Nanobody recognition of the thiamine biosynthesis protein ThiS

A phenylalanine on the last strand of bacterial ThiS, just before its glycine-rich tail, marked the centre of the site. Five side chains of the starting nanobody, a 126-residue VHH, gathered around it.

Target sequence: MDNRRRIMNITLNGKEKEIAENTSVENLVNELKLKDTPIVAEISGKIIKPENYSSAILEEGNIVELIRFVGGG

Starting nanobody: DVQLVESGGGLVQAGGSLRVSCAASGRDLSEYFIGWFRQAPGKEREFVAAIYWSDGVTYYADSVKGRFTISRDSAKNTVYLQMNSLKPEDTAVYYCAAMKPEPGATELGYSSVQYWGQGTQVTVSS

Predicted structure:
């Protein structure tokens, strides 16, 4: 079925990325296999709460940072 | 500058519970993640849990998820780590840490910590 799907461009961790229209932060995290990783999601300088990932819809030109908590130093 | 003082460590039997505290002082915490790293003998420090001070959002390492709970008391500028169902593998020095991501950073870890506490020992016996 044709969903009239459009491609949008975002900047993800400093690199351009094409995503489908109506992509949520949850979709992006799952695509990158980061769901089980403690992660901070930031859109254009604003931190998105994990409980809001599924409702946080990305928009054209968003600057997205996915920041992982890591142990070693 | 932020000063972090941990307390509440001790000896506990496997399956038991313990709460450690981190009292922070010195400045406004609103831009910081406050959390816990731990270091067992002969190992590197590993991330345990963190809370974003401004909104209270919490983050956990997989190894402690479901067993540990991090929380904050804004009036006392204190972060708590409630540790339940403790295992011998949880034995470590627990360090409180204040972290702030740099713009463009993709990781929050040991090198992102701006202030460390002195650590509190947690020992879990079998």
């Amino acid at each position: 079925m044709d969903n009239r799907r459009r491609i949008m461009n975002i900047t993800l961790n400093g690199k351009e990325k094409e995503i489908a229209e109506n992509t949520s932060v949850e979709n992006l995290v799952n695509e990158l296999k980061l769901k089980d990783t403690p992660i901070v999601a930031e859109i254009s300088g604003k931190i998105i709460k994990p409980e809001n990932y599924s409702s946080a819809i990305l928009e054209e030109g968003n600057i997205v940072e996915l920041i992982r908590f890591v142990g070693g130093g | 500058d932020v000063q972090l003082v941990e307390s509440g460590g001790g000896l506990v039997q496997a399956g038991g519970s313990l709460r450690v505290s981190c009292a922070a002082s010195g400045r406004d915490l609103s831009e910081y993640f406050i959390g816990w790293f731990r270091q067992a003998p002969g190992k590197e420090r590993e991330f345990v849990a963190a809370i974003y001070w401004s909104d209270g959002v919490t983050y956990y390492a997989d190894s402690v998820k479901g067993r540990f709970t991090i929380s904050r008391d804004s009036a006392k500028n204190t972060v708590y780590l409630q540790m339940n169902s403790l295992k011998p593998e949880d034995t470590a020095v627990y360090y409180c840490a204040a972290m702030k991501p740099e713009p463009g950073a993709t990781e929050l870890g040991y090198s992102s910590v701006q202030y460390w506490g002195q650590g509190t020992q947690v020992t879990v016996s079998s």

All structures and binding effects were computed, not measured. Numbering is sequential along each chain and follows no antibody scheme.

That phenylalanine, target Phe69, lay against the binder's Phe33 in CDR1, Phe47 in the framework, Ala50 and Tyr59 in CDR2, and Met99 in CDR3. Each round made substitutions in the running best, initially the starting nanobody, and only predicted improvements were carried forward.

1. The first round put leucine in place of Phe33, which lay against target Val40, Ile47 and Phe69, and aspartate in place of CDR3's Gly104, which grazed target Glu65. The computed verdict was a loss. No reliable pose emerged, and neither substitution could be blamed alone.

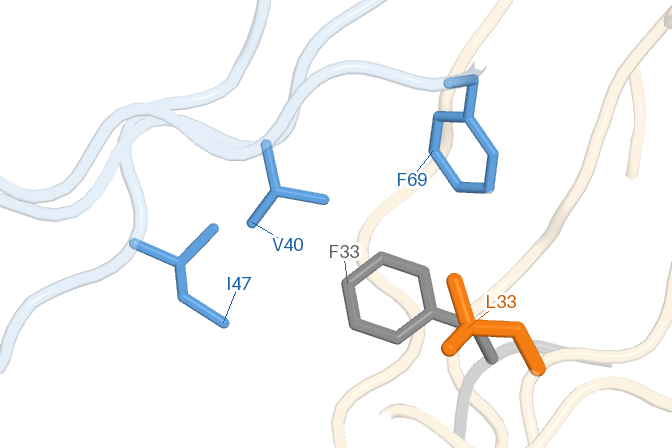
Leucine (orange) in place of Phe33 (gray), with target Val40, Ile47 and Phe69 (blue). Throughout, dashed lines are the polar contacts of just the one model drawn; only those that persist from model to model count as bonds in the text.

2. CDR3 took valine in place of Glu107, which touched target Val70 and formed a salt bridge with Arg68, and arginine in place of Tyr110, which rested on target Gly73. Predicted affinity fell. The pose was uncertain, but removing an acid near target Arg68 was a plausible cause.

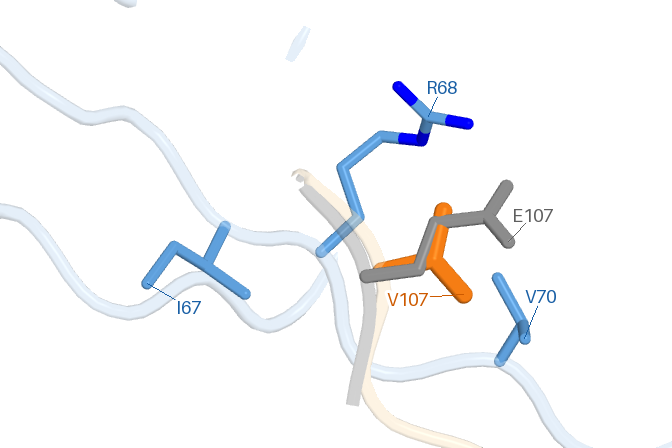
Valine in place of Glu107, with target Ile67, Arg68 and Val70.

3. Methionine in place of Thr106 accompanied tryptophan in place of the salt-bridging Glu107. The threonine had touched target Asn13 and shared a backbone hydrogen bond with target Arg68. The pair was expected to weaken binding. No dependable structure resulted, though the missing acid was again a suspect.

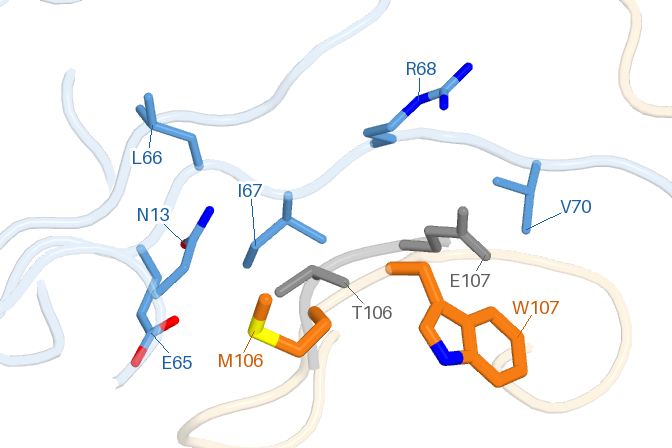
Methionine and tryptophan at binder positions 106 and 107, with target Asn13 and Arg68.

4. CDR2 received leucine in place of Tyr52, which leaned on target Ile47. Predicted affinity improved, and this became the running best. Leucine kept the same partner, so the contacts did not explain the gain; an aliphatic side chain may simply have fitted the isoleucine better.

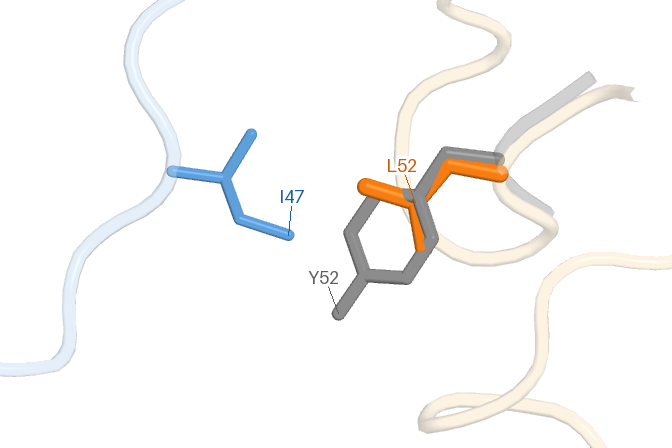
Leucine in place of Tyr52, with target Ile47.

5. Methionine went in place of Leu108, which touched target Ile67 and Phe69 and paired its backbone with Arg68 and Val70, and leucine in place of Tyr110, which covered target Gly72 and Gly73. The verdict was a predicted loss. Methionine kept the backbone bonds but lost target Ile67, while the new leucine found no steady partner. Either loss of packing could have been responsible.

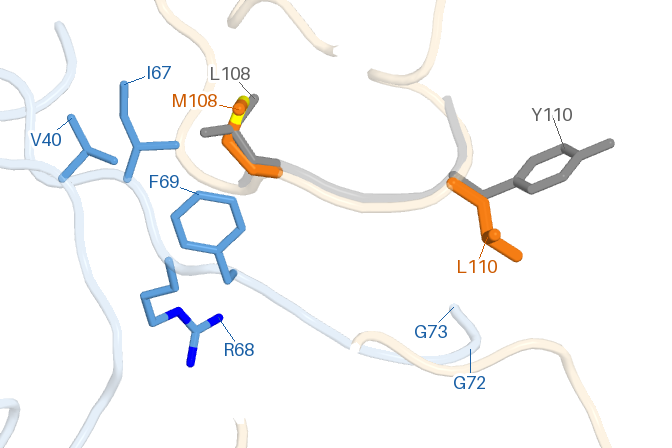
Methionine and leucine at binder positions 108 and 110, with target Ile67, Phe69 and Gly73.

6. Leucine in place of Phe33 was tried alone, removing a ring that met target Val40 and Phe69. Modelled affinity fell sharply. The binder could not be placed with confidence, suggesting that hydrophobicity alone could not replace a broad aromatic face.

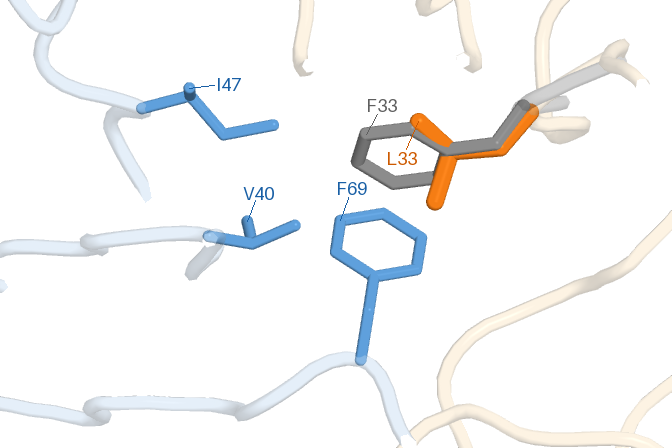
Leucine in place of Phe33, with target Val40, Ile47 and Phe69.

7. Isoleucine in place of Phe33 removed the same ring, alongside glutamate in place of Gly104, which skimmed target Glu65. Binding was predicted to weaken greatly. The pose was unresolved. Losing the ring probably mattered, and the new acid may also have repelled target Glu65.

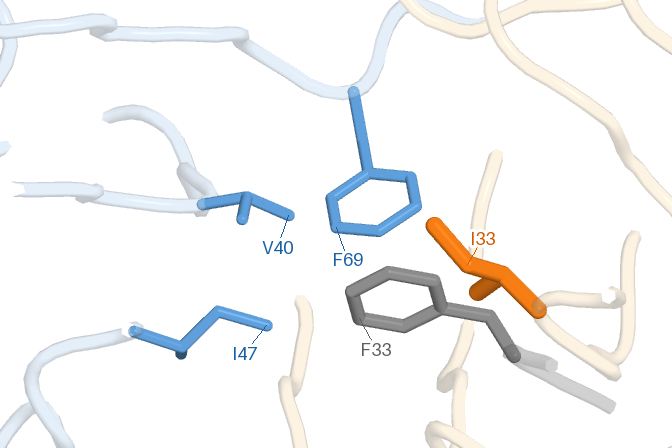
Isoleucine in place of Phe33, with target Val40, Ile47 and Phe69.

8. The sole substitution was tyrosine in place of Glu107, the partner of target Arg68 and Val70. Computed affinity was compromised. No trustworthy pose remained, but the result fitted a need for negative charge beside the arginine in this arrangement of the loop.

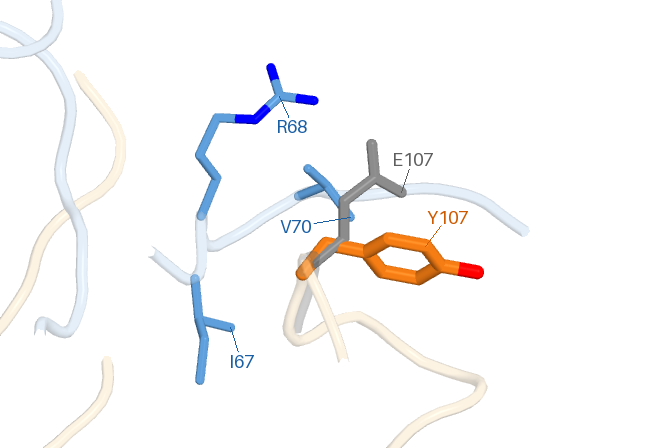
Tyrosine in place of Glu107, with target Ile67, Arg68 and Val70.

9. Valine was tried in place of Ala105, which only brushed target Glu65 and Ile67. The computed verdict was neutral, and alanine stayed. Valine scarcely reached target Ile67, so its extra carbons apparently had little to bury.

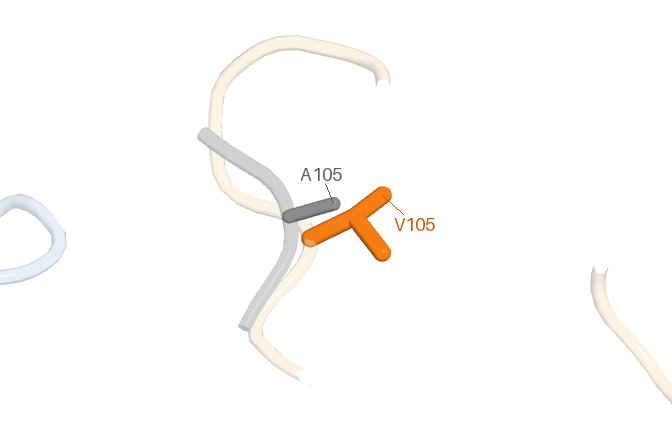
Valine in place of Ala105, with no target residue near enough to draw.

10. CDR2 took glutamine in place of Val57, which touched target Lys49, and phenylalanine in place of Tyr59, which lay across target Ile39, Val40 and Phe69. Predicted affinity dropped steeply. Without a reliable pose or single substitutions, losing the compact valine could not be separated from losing the tyrosine hydroxyl.

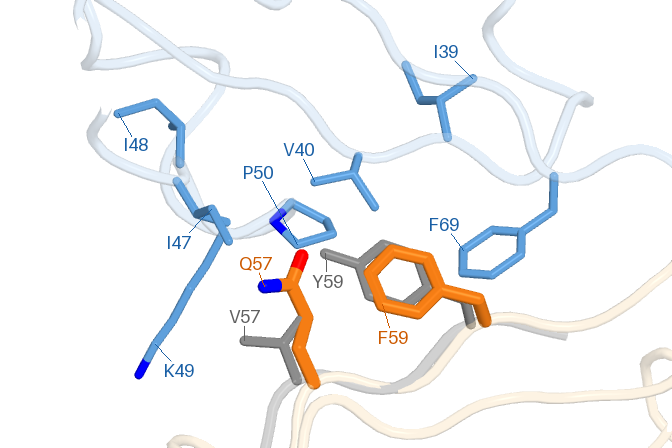
Glutamine and phenylalanine at binder positions 57 and 59, with target Val40, Lys49 and Phe69.

11. Isoleucine in place of Phe33, the neighbour of target Val40 and Phe69, came with glutamine in place of CDR2's Asp55, which grazed target Lys49. Weaker binding was expected. The placement was doubtful, as it had been whenever this ring was removed.

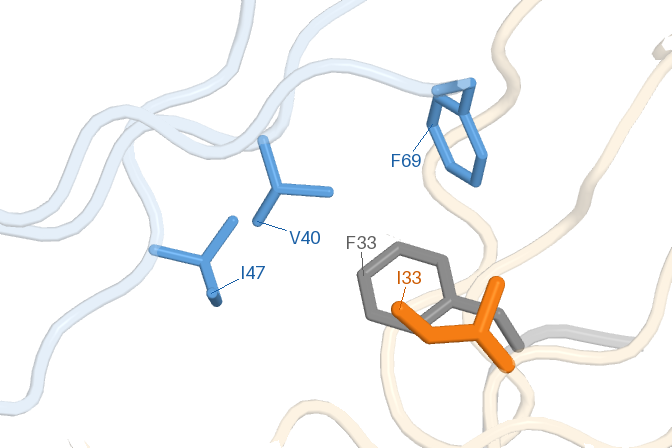
Isoleucine in place of Phe33, with target Val40, Ile47 and Phe69.

12. Isoleucine in place of Thr106 and proline in place of Leu108 altered two residues whose backbones bonded to target Arg68, and in leucine's case also to Val70. Predicted affinity was essentially unaltered, and neither was kept. The pose shifted: isoleucine had no steady contact, proline grazed target Asn13, and binder Glu107 lost its salt bridge. Proline lacks the amide hydrogen used in strand pairing, but new packing of binder Phe37 and Tyr110 against target Val70 may have compensated.

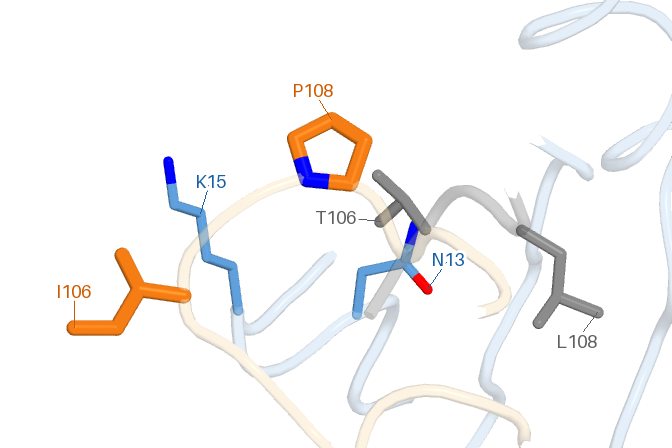
Isoleucine and proline at binder positions 106 and 108, with target Asn13 and Lys15 and the old binder overlaid on the new pose.

13. Tryptophan went in place of Tyr59, beside target Ile39, Val40 and Phe69, and arginine in place of Tyr110, beside target Gly72 and Gly73. The modelled verdict was neutral, so the running best stood. Tryptophan hydrogen-bonded to the backbone of target Ile39 and touched Val40, Ile47 and Phe69, while arginine still met both glycines. Each seemed to do much the same job as its predecessor.

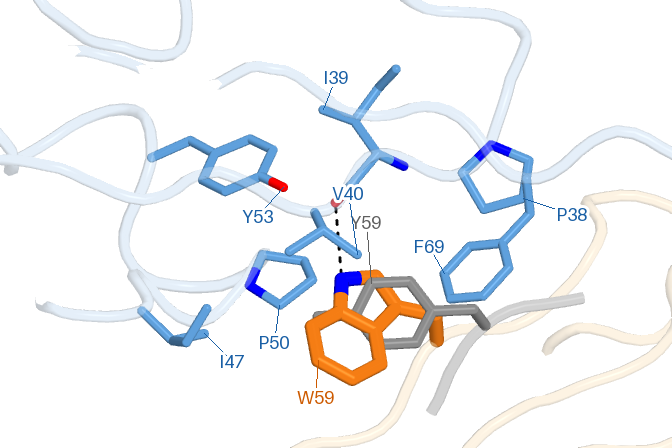
Tryptophan in place of Tyr59, with target Ile39, Val40, Ile47 and Phe69.

14. Leucine in place of Val57, which rested on target Lys49, accompanied phenylalanine in place of Ala105, at the fringe of target Glu65 and Ile67. Computed affinity fell heavily. No credible pose was found. Both side chains had grown, so crowding at either position was possible.

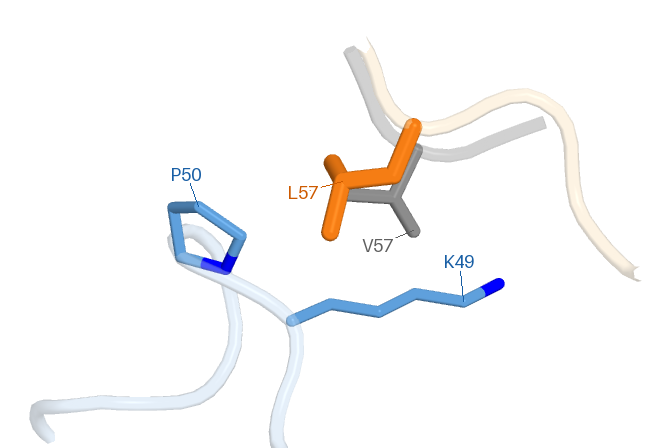
Leucine in place of Val57, with target Lys49 and Pro50.

15. CDR3 received arginine in place of Pro101, which brushed target Ile67, and lysine in place of Ser112, which had no steady partner. Binding was predicted to strengthen, and both entered the running best. Arginine formed a salt bridge with target Glu42 and lay against Ile67, while binder Tyr110 gained target Gly71. Lysine stayed unengaged, making the salt bridge the likelier explanation, although it was never tested alone.

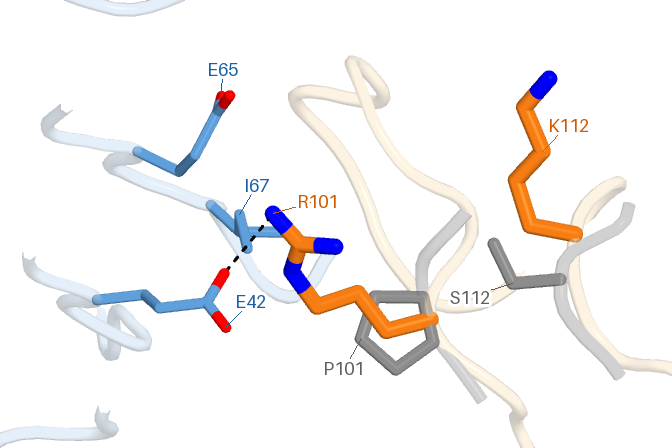
Arginine and lysine at binder positions 101 and 112, with target Glu42, Glu65 and Ile67.

16. Arginine in place of Tyr110, then lying along target Gly71 to Gly73, was tried alone. Modelled affinity was about the same, and tyrosine stayed. In a shifted pose, the arginine and binder Phe37 met target Val70, while framework contacts with target Gly72 disappeared. The gains and losses apparently balanced.

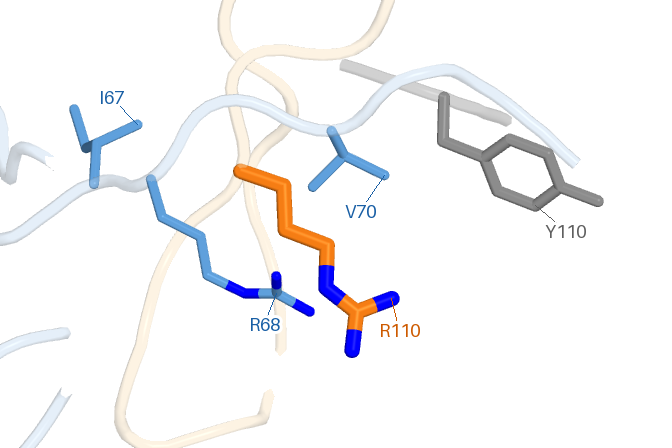
Arginine in place of Tyr110, with target Arg68 and Val70 and the old binder overlaid on the new pose.

17. Tyrosine went in place of Thr106, which touched target Asn13 and bonded to the Arg68 backbone, and leucine in place of Ser111, which had no lasting contact. The verdict was a predicted gain, and both were carried forward. The pose shifted, with tyrosine hydrogen-bonding to target Glu42 and lying against Glu65 and Ile67. Binder Leu111 touched target Phe69 and took over the backbone bonds to target Arg68 and Val70 from binder Leu108. The benefit plausibly came from this new alignment of the loop as a whole.

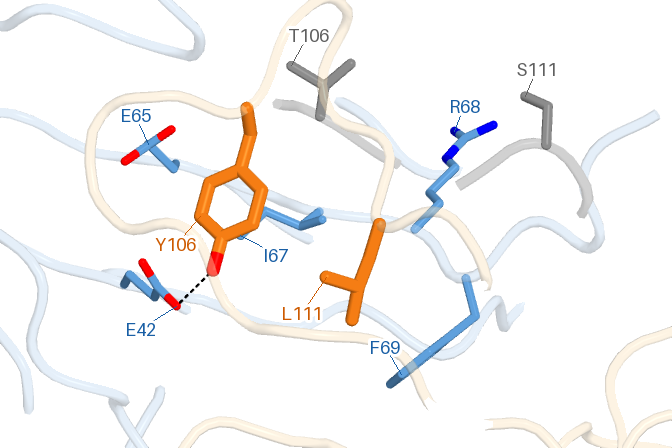
Tyrosine and leucine at binder positions 106 and 111, with target Glu42, Arg68 and Phe69 and the old binder overlaid on the new pose.

18. Threonine in place of Val57, against target Lys49, came with arginine in place of CDR3's Pro103, against target Gly45. Predicted affinity fell. Threonine kept its contact but arginine found none, and hydrogen bonds from binder Gly104 and Tyr106 to target Glu65 and Glu42, respectively, were lost. The rigid proline may have been bracing the loop, though a cost from threonine could not be excluded.

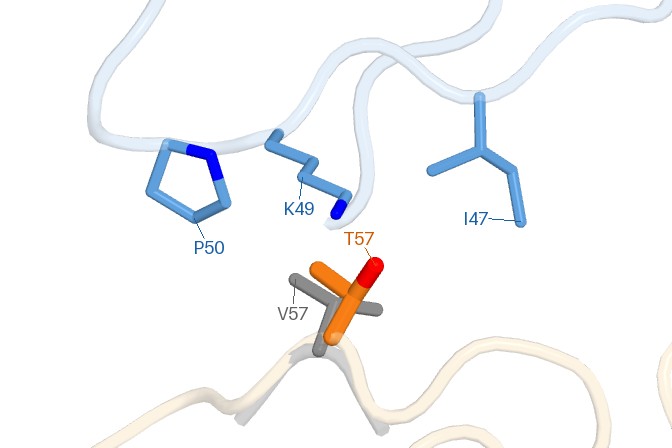
Threonine in place of Val57, with target Ile47, Lys49 and Pro50.

19. Glutamate went in place of both Leu108, now without a steady partner, and Tyr110, which lay on target Arg68 and Val70. Predicted affinity improved, and both were kept. Binder Glu108 grazed target Arg68, and binder Glu110 retained target Val70. In the framework, Asp62 gained a salt bridge to target Lys33 and a backbone hydrogen bond to target Asp36, although binder Glu46 came close to that same acid. Added negative charge near target Arg68 may have helped, as may these more distant bonds.

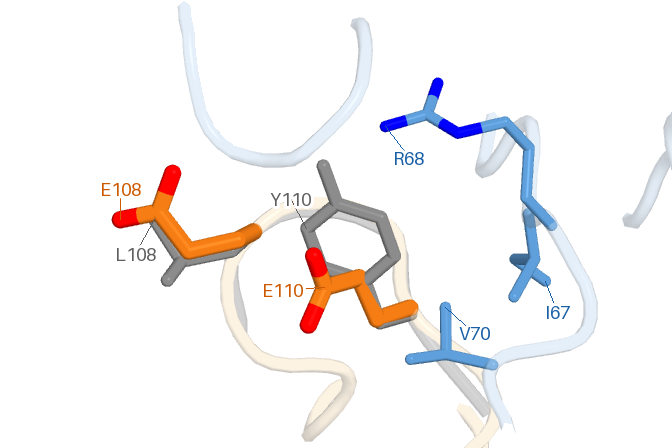
Glutamates in place of Leu108 and Tyr110, with target Ile67, Arg68 and Val70.

The design from round 19 was the best overall and was predicted to bind far better than the start, with a confidently modelled interface. Its new residues were Leu52, Arg101, Tyr106, Glu108, Glu110, Leu111 and Lys112.

Final nanobody: DVQLVESGGGLVQAGGSLRVSCAASGRDLSEYFIGWFRQAPGKEREFVAAILWSDGVTYYADSVKGRFTISRDSAKNTVYLQMNSLKPEDTAVYYCAAMKREPGAYEEGELKVQYWGQGTQVTVSS

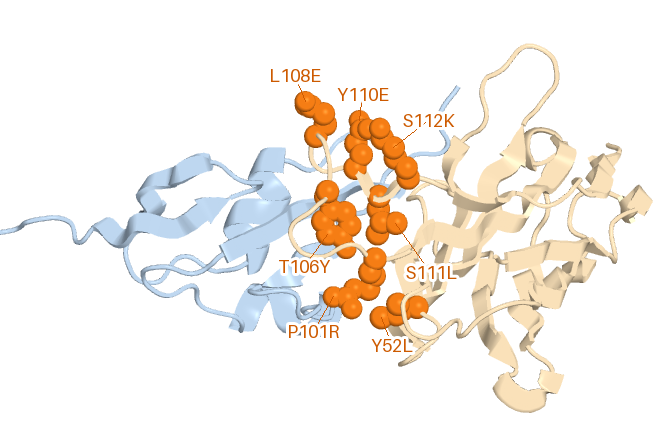
The final complex, with the target pale blue, the binder pale orange and the substituted side chains as orange spheres.

The predictions favored a hydrophobic enclosure for target Phe69, built from binder Phe33, Phe37, Phe47, Ala50, Tyr59 and Met99. An aromatic ring at binder position 33 was the clearest requirement. Position 59 tolerated tryptophan in one pairing, and position 52 did better with leucine than with tyrosine.

In CDR3 they favored backbone pairing with target Arg68 and Val70, finally supplied by binder Gly109, Leu111 and Val113. Around it they favored arginine at 101 and tyrosine at 106 facing target Glu42, and acids at 108 and 110, although each of these arrived as half of a pair. They disfavored leucine or isoleucine at 33 and, at least before the loop realigned, uncharged replacements for Glu107. On the weaker evidence of paired substitutions, the binder's compact Val57, rigid Pro103 and small Gly104 were also best left alone.